Interviewer: How does a binder cover a greasy patch while satisfying the charged side chains around it? That is the problem at this site on the bacterial ribonuclease VapC.

The target sequence is: MYLLDTNILSEFQRSRPHEGVLSWVESVDPFKLNISVLTVLEIEVGILRLSRRDEVQAMRLRNWLDEAVLDGFEGRTLPITLEISRRAAQTHVPNPKPAIDALLGATASVHGLTVVTRNVKDFAELGVPVFNPWRAPER

The starting minibinder, 88 residues long, is: GDDDDAEERRELYIELINFGLFNFRLELRDPDADAFIRRRARRYARRDGLPESEADEIVSLLRERYPRSASMQEARDVVLAEVVERLN

Co-folded model of the target and the binder:
Amino acid sequence: MYLLDTNILSEFQRSRPHEGVLSWVESVDPFKLNISVLTVLEIEVGILRLSRRDEVQAMRLRNWLDEAVLDGFEGRTLPITLEISRRAAQTHVPNPKPAIDALLGATASVHGLTVVTRNVKDFAELGVPVFNPWRAPER
Amino acid sequence: GDDDDAEERRELYIELINFGLFNFRLELRDPDADAFIRRRARRYARRDGLPESEADEIVSLLRERYPRSASMQEARDVVLAEVVERLN
């Protein structure tokens, strides 16, 4: 079971997605893929920022969020719960972590998921399994 | 500009192909899912201004090519090449 970071989803909107990411996603049962509501937050913020300089592209990202992401992950978009919040706080002391990363890591910990991300270092020291399909062996 | 319209249309094709491969991998192999896939593809394409007839052709090519392809990347490349040839 997997928790996808934002950069996995962003790869699928690209004209030329990375071959390793495509191959890995194909190898996984779609029902084993989850996202967090925080991933939706990050994408929404990106859309709103882009709309200030390129409304056409911002509308394309909004269509992608609404039709590809939200619809495709219905029932597999995980909320931030009290247990997740309390778990995330434990990783913030003594050394603060970015709040979104701590909450994603805690979501993965509570649900027994592997975090799938390009940025393995962002989840270092959060005590959860991490996988990077950009550098995965072909096997 | 206007000479960017072909590149924008190609980007819309790629986006719809990626949408289908990401969201419908199981359904592309299921003959009973055709109406479901087409309804979703048409809705996705309409918001970007891609004609529904082109969305339907992309779905038809995905359903033909993806089950016979060695990978998502092969299916994507083959379907894109055929769509560009037929619609441009």

Designer: It has to trade water for suitable partners on both kinds of surface. Every structure and binding effect we discuss is computed rather than measured. Each trial changes the binder and is compared with the baseline, the best design so far.

Interviewer: Binder Q73, on helix 4, hydrogen-bonds to target E19. Is Q73→L harmful or helpful?

Designer: Helpful, the prediction says, so it enters the baseline. Leucine gives up the hydrogen bond but rests against target P17, E19 and L22, probably a better match for their nonpolar surfaces.

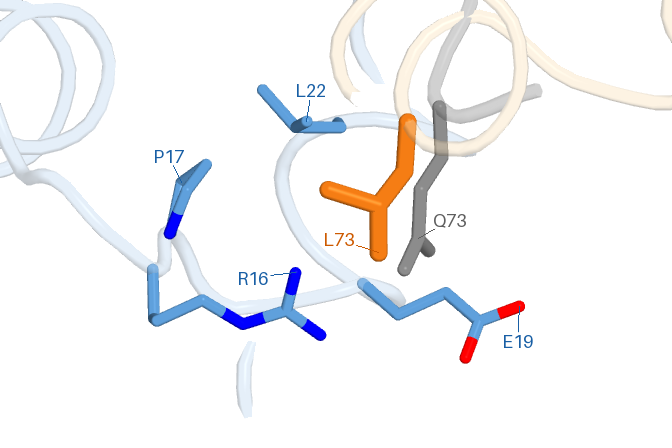
Q73→L near target R16, P17, E19 and L22, with the old side chain gray, the new one orange and target residues blue. Each close-up shows one of several predicted models, with close polar atoms joined by dashes; a bond that most other predictions lack is treated as absent in the text.

Interviewer: Binder R40, on helix 2, forms salt bridges with target E67 and D71 and bonds to the E67 backbone. What does R40→A do to the strength of the complex?

Designer: It is predicted to weaken it greatly. No reliable pose emerges, presumably because a methyl group replaces neither arginine's charge nor its reach.

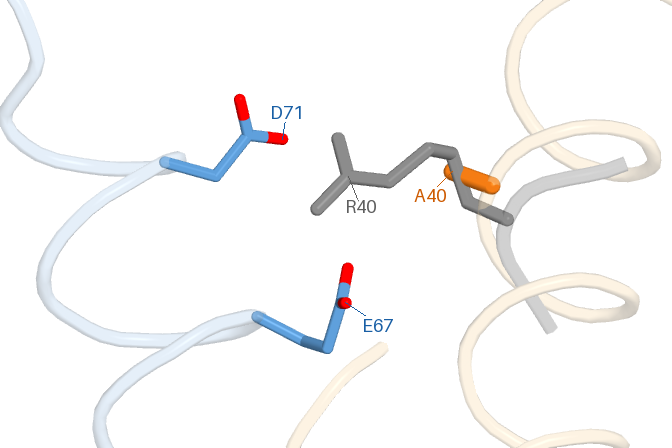
R40→A beside target E67 and D71.

Interviewer: Binder Y66, on helix 3, lies against target E26 and hydrogen-bonds to it. Would you be able to tell me whether Y66→N damages the interface?

Designer: Yes, predicted binding suffers badly, and the binder's placement becomes uncertain. Asparagine may be too short to stand in for tyrosine.

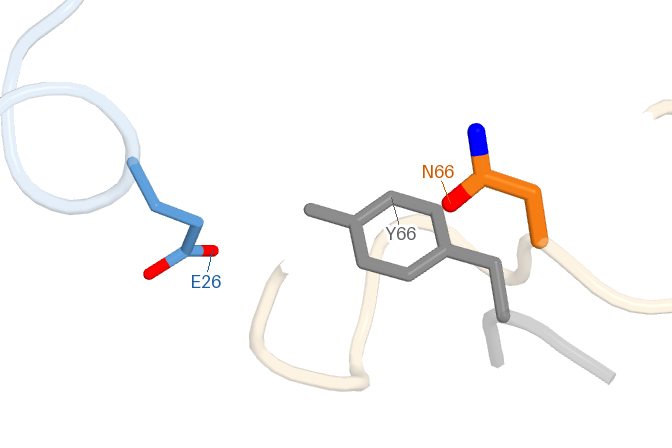
Y66→N beside target E26.

Interviewer: Binder R47, on helix 2, touches target N63 and pairs with target D66 and E67. Does binding get worse or better with R47→K?

Designer: Better, by prediction, and it carries forward. Lysine holds on to target N63 and E67 but loses the D66 salt bridge, so the contacts don't explain the gain.

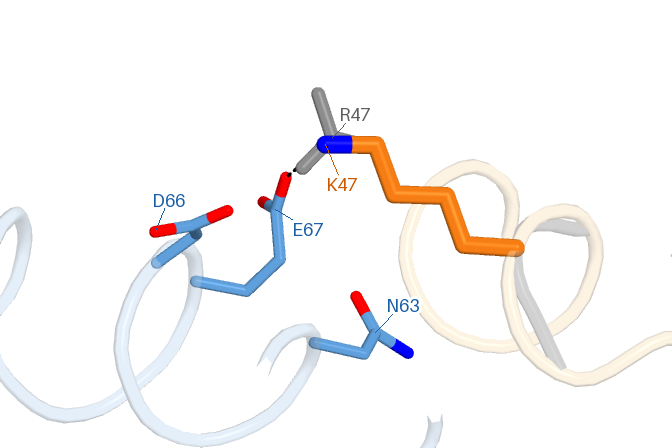
R47→K beside target N63, D66 and E67.

Interviewer: Binder E15, on helix 1, pairs with target R60, while binder R40 bridges target E67 and D71, and binder L73 touches target E19 and L22. Predict the direction in which E15→W + R40→K + L73→D shifts affinity.

Designer: Downward; expected affinity drops steeply, with no dependable pose. Aspartate could repel target E19, and salt bridges may be lost, but no single change can be blamed.

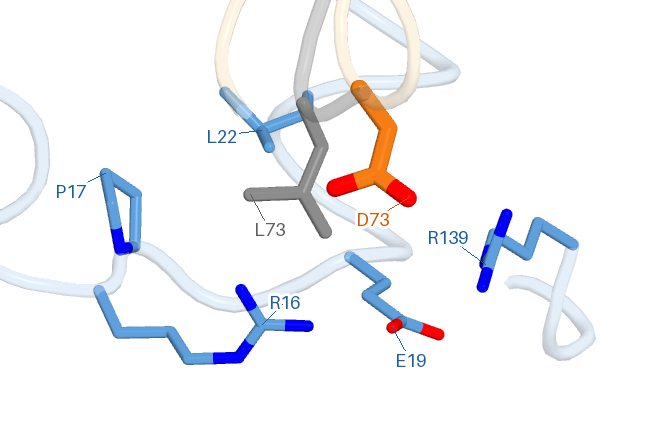
L73→D near target R16, P17, E19, L22 and R139.

Interviewer: Binder R25, on helix 1, bonds to the backbone of target V25 and leans on target P30. Is R25→H harmful or helpful?

Designer: Harmful, according to the prediction. Histidine loses both contacts and touches target E26 instead, perhaps lacking the reach or charge this spot favors.

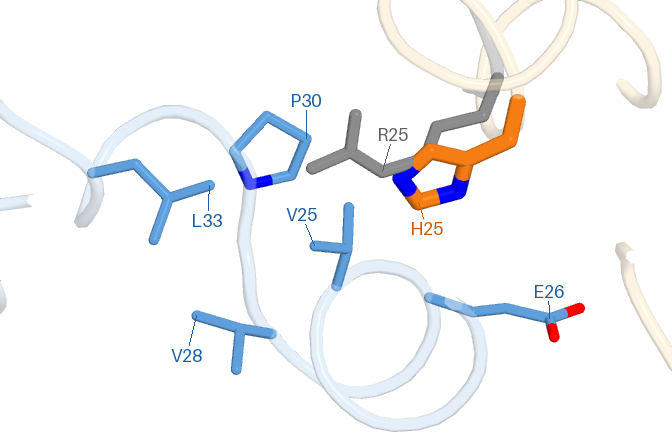
R25→H among target V25, E26, V28, P30 and L33.

Interviewer: Binder F19, also on helix 1, sits against target E67 and A68. What does F19→W do to the complex?

Designer: It weakens the modelled complex considerably. Tryptophan keeps only target A68, and binder R40 loses its bonds to target E67. The larger ring may disturb that neighboring network.

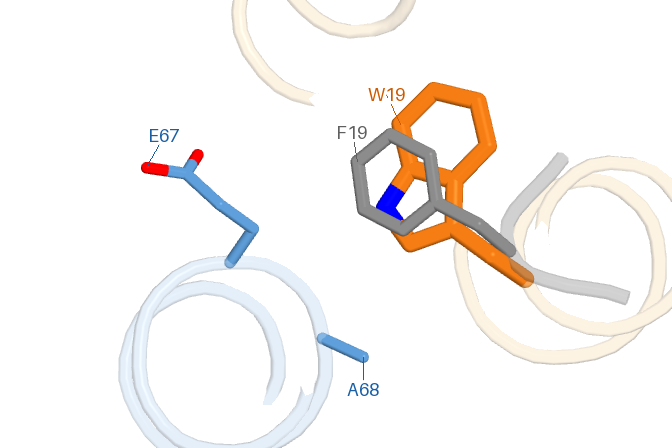
F19→W beside target E67 and A68.

Interviewer: Back to binder L73, which touches target E19 and L22. Does L73→R damage the interface?

Designer: Yes, binding is expected to suffer severely, and no pose is trustworthy. Although target E19 offers an opposite charge, this spot seems to prefer a compact nonpolar group.

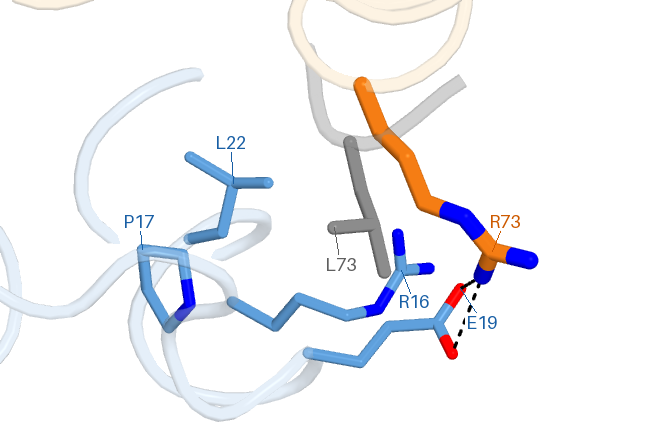
L73→R near target R16, P17, E19 and L22.

Interviewer: Along helix 1, binder E15 pairs with target R60, binder F22 nestles among target L9, F12, V25 and F73, and binder L26 touches target P30. Is binding worse or better with E15→W + F22→L + L26→F?

Designer: Worse, the prediction suggests. Tryptophan spreads over target Q13, R60, L61 and W64, and the new phenylalanine meets target D29 and P30, but leucine reaches only target F12 and W64. Poorer filling of the hydrophobic patch or the lost salt bridge could be responsible; the effects aren't separated.

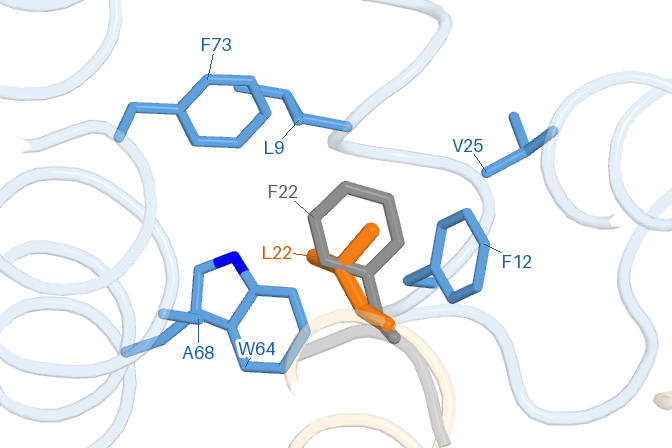
F22→L among target L9, F12, V25, W64, A68 and F73.

Interviewer: Binder R25 still holds the target's V25 backbone and touches its P30. Which way does R25→Y shift affinity?

Designer: Downward; predicted affinity falls sharply. Tyrosine keeps those contacts and adds target E26 and a bond to the target's V28 backbone, so the contacts don't account for the fall. Since histidine also fares worse, arginine's charge or flexibility may matter.

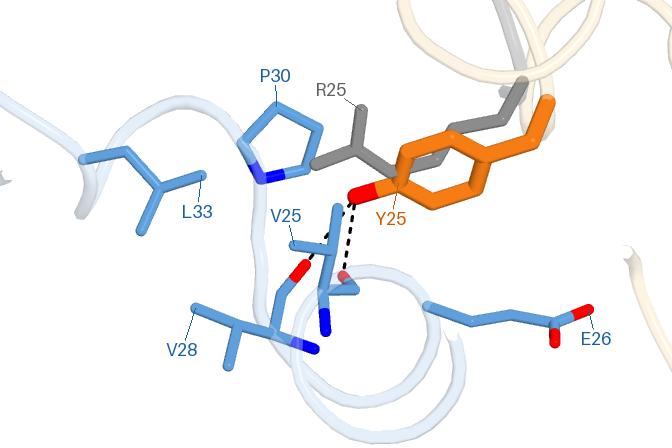
R25→Y among target V25, E26, V28, P30 and L33.

Interviewer: Binder E15 has its salt bridge to target R60, and binder F22 covers target L9, F12, V25 and F73. Binder D77, on helix 4, makes no lasting contact with the target. Is E15→D + F22→G + D77→N harmful or helpful?

Designer: Very harmful, by prediction, and the binder finds no convincing position. Glycine would leave the hydrophobic patch unfilled and could loosen helix 1. That makes it a natural suspect, though it isn't tested alone.

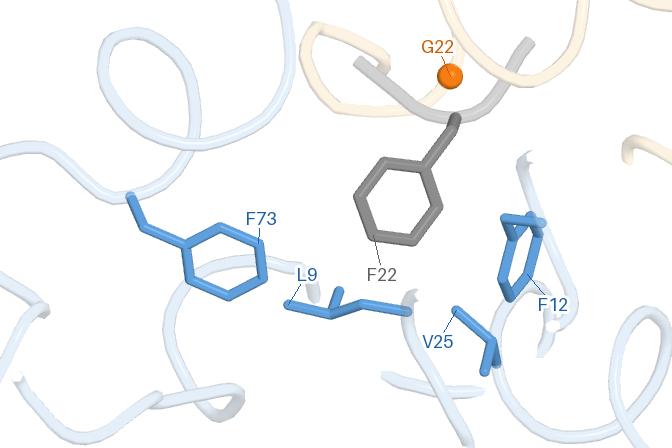
F22→G among target L9, F12, V25 and F73.

Interviewer: Binder L26, on helix 1, rests on target P30. What does L26→R do to the strength of the complex?

Designer: It strengthens the computed complex and joins the baseline. Arginine touches the same proline, so no new contact explains it. Positive charge may suit the nearby target E26 and D29.

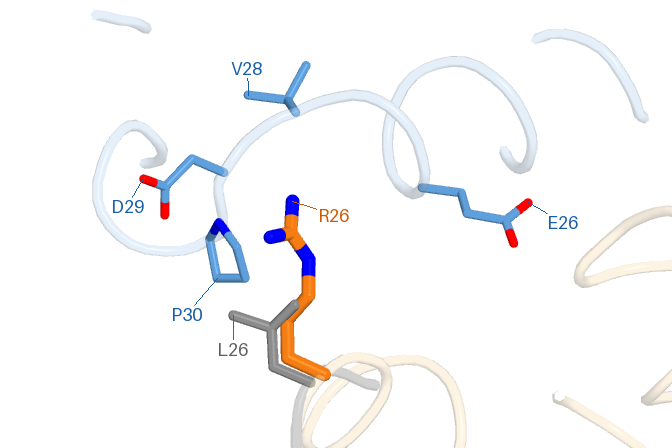
L26→R near target E26, V28, D29 and P30.

Interviewer: Binder E15 still pairs with target R60. Can you tell me whether E15→D on its own damages the interface?

Designer: No, predicted binding holds about level, and the baseline stays as it is. Aspartate makes the same salt bridge, which suggests the flexible target arginine can meet an acid one carbon shorter.

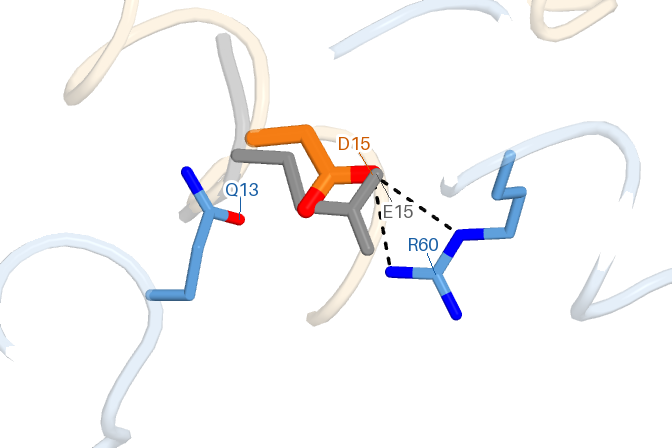
E15→D beside target Q13 and R60.

Interviewer: On helix 1, binder Y13 has no regular partner on the target, binder E15 pairs with target R60, and binder N18 hydrogen-bonds to the backbone of target F12. Does binding get worse or better with Y13→Q + E15→D + N18→G?

Designer: Much worse, as modelled, with no pose firm enough to read contacts from. Since E15→D alone is tolerated, suspicion falls on the other two changes or on the combination.

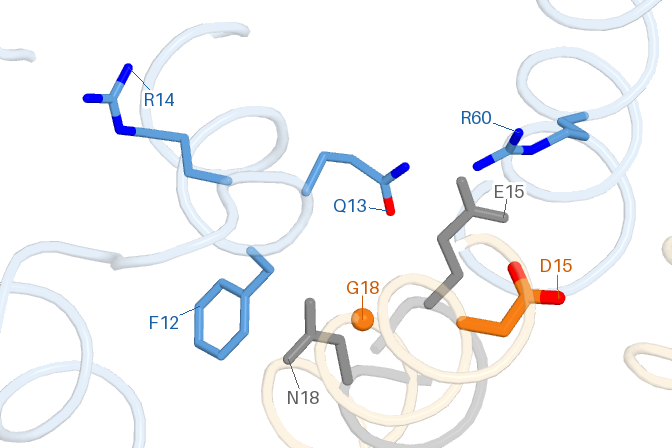
E15→D + N18→G, laid onto the earlier design's pose, near target F12, Q13, R14 and R60.

Interviewer: Take binder E15 and N18 again, bonded to target R60 and F12 respectively, along with binder D32, on helix 2, which has no consistent target contact. Predict the direction in which E15→D + N18→G + D32→A shifts affinity.

Designer: Upward; expected affinity rises, and all three enter the baseline. Aspartate keeps the salt bridge, glycine only grazes target F12 and Q13, and alanine gains no target partner. Meanwhile binder I14 meets target Q13, binder L21 meets target F12, and binder R25 settles against target V25. Removing the asparagine side chain may let helix 1 sit closer, but the credit can't be divided.

The comparison with the previous trial also points to Y13→Q as the likely trouble there, perhaps because that tyrosine supports the binder's own fold. A rescue by D32→A remains possible.

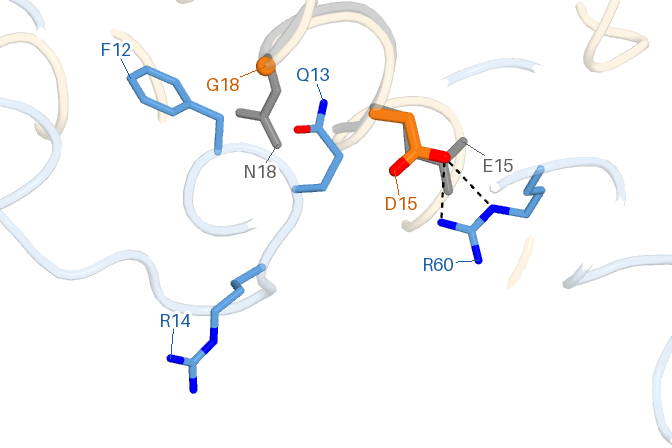
E15→D + N18→G near target F12, Q13, R14 and R60.

Interviewer: Binder D48, on helix 2, hydrogen-bonds to target N63. Is D48→A harmful or helpful?

Designer: Neither, going by the prediction, so the baseline keeps aspartate. Alanine hardly reaches target N63, and binder Y44 loses its backbone bond to that residue. However, the backbone of binder K47 picks one up, and binder D15 bonds to target Q13. These exchanges may roughly cancel.

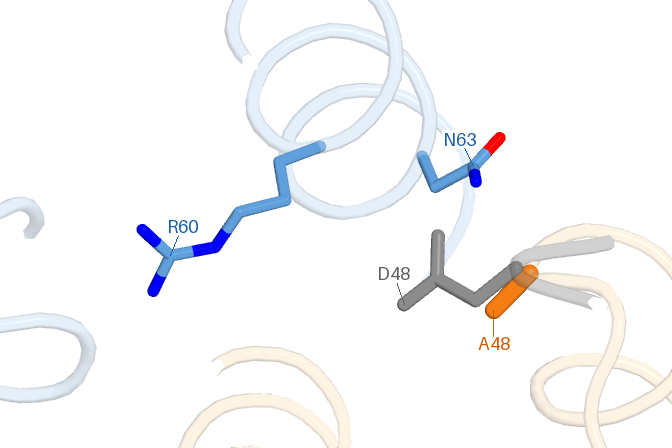
D48→A beside target R60 and N63.

Interviewer: Binder E11, on helix 1, forms a salt bridge with target R60. On helix 2, binder R43 and K47 both pair with target E67, and the lysine also touches target N63. What does E11→P + R43→H + K47→Q do to the complex?

Designer: It is predicted to weaken it drastically, leaving no credible pose. All three changes put salt bridges at risk, and proline could also distort helix 1. Their separate shares are unknown.

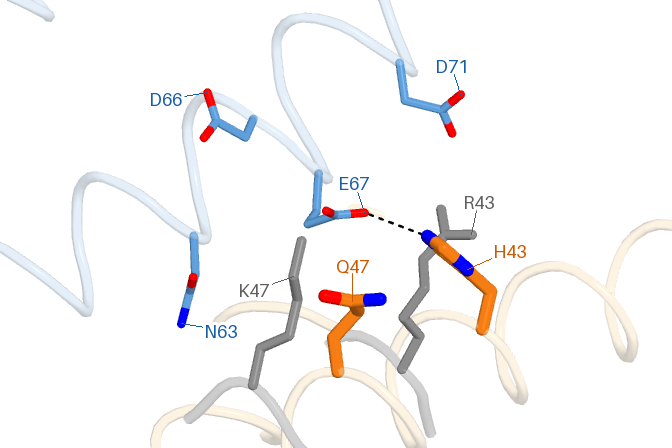
K47→Q + R43→H near target N63, D66, E67 and D71.

Interviewer: Which design comes out best overall?

Designer: The one carrying E15→D + N18→G + L26→R + D32→A + R47→K + Q73→L. It is predicted to be far better than the start, and its interface is modelled with confidence.

Its sequence is: GDDDDAEERRELYIDLIGFGLFNFRRELRDPAADAFIRRRARRYARKDGLPESEADEIVSLLRERYPRSASMLEARDVVLAEVVERLN

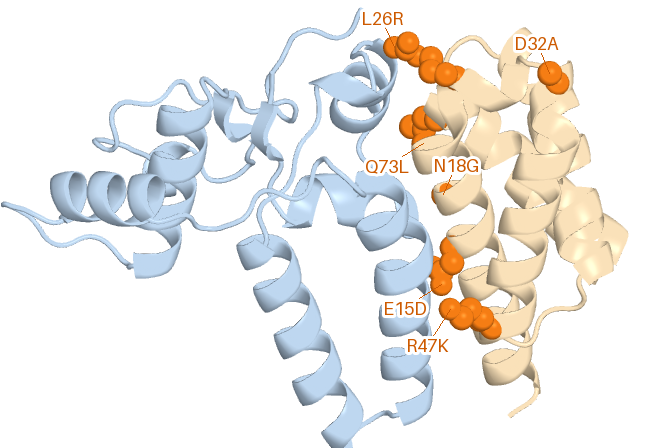
The whole final complex, with the target pale blue, the binder pale orange and the side chains that differ from the start as orange spheres.

Interviewer: So what does this target want from a binder?

Designer: The predictions favor a nonpolar center with well-matched charges around it. Binder F22 covers target L9, F12, V25 and F73, with binder L21 and M72 also against target F12. At binder position 73, leucine suits target P17, E19 and L22 better than glutamine or arginine does. Position 19 prefers phenylalanine to tryptophan, and position 66 prefers tyrosine to asparagine opposite target E26.

Around that center, the acidic target E67 and D71 call for positive side chains on binder helix 2: arginine at 40, supported by R43 and by lysine at 47. Target R60 pairs with acids at binder positions 11 and 15, and either aspartate or glutamate serves at 15. Arginine is favored at binder positions 25 and 26, near target P30. Glycine can be accommodated at binder position 18, at least alongside its companion changes, and the hydrogen bond from position 48 looks dispensable.

The predictions argue against trimming binder R40 to alanine or putting histidine or tyrosine at position 25. Less directly, because the evidence comes from combined changes, they discourage shrinking binder F22, replacing binder Y13, or removing several salt bridges while placing proline in a helix.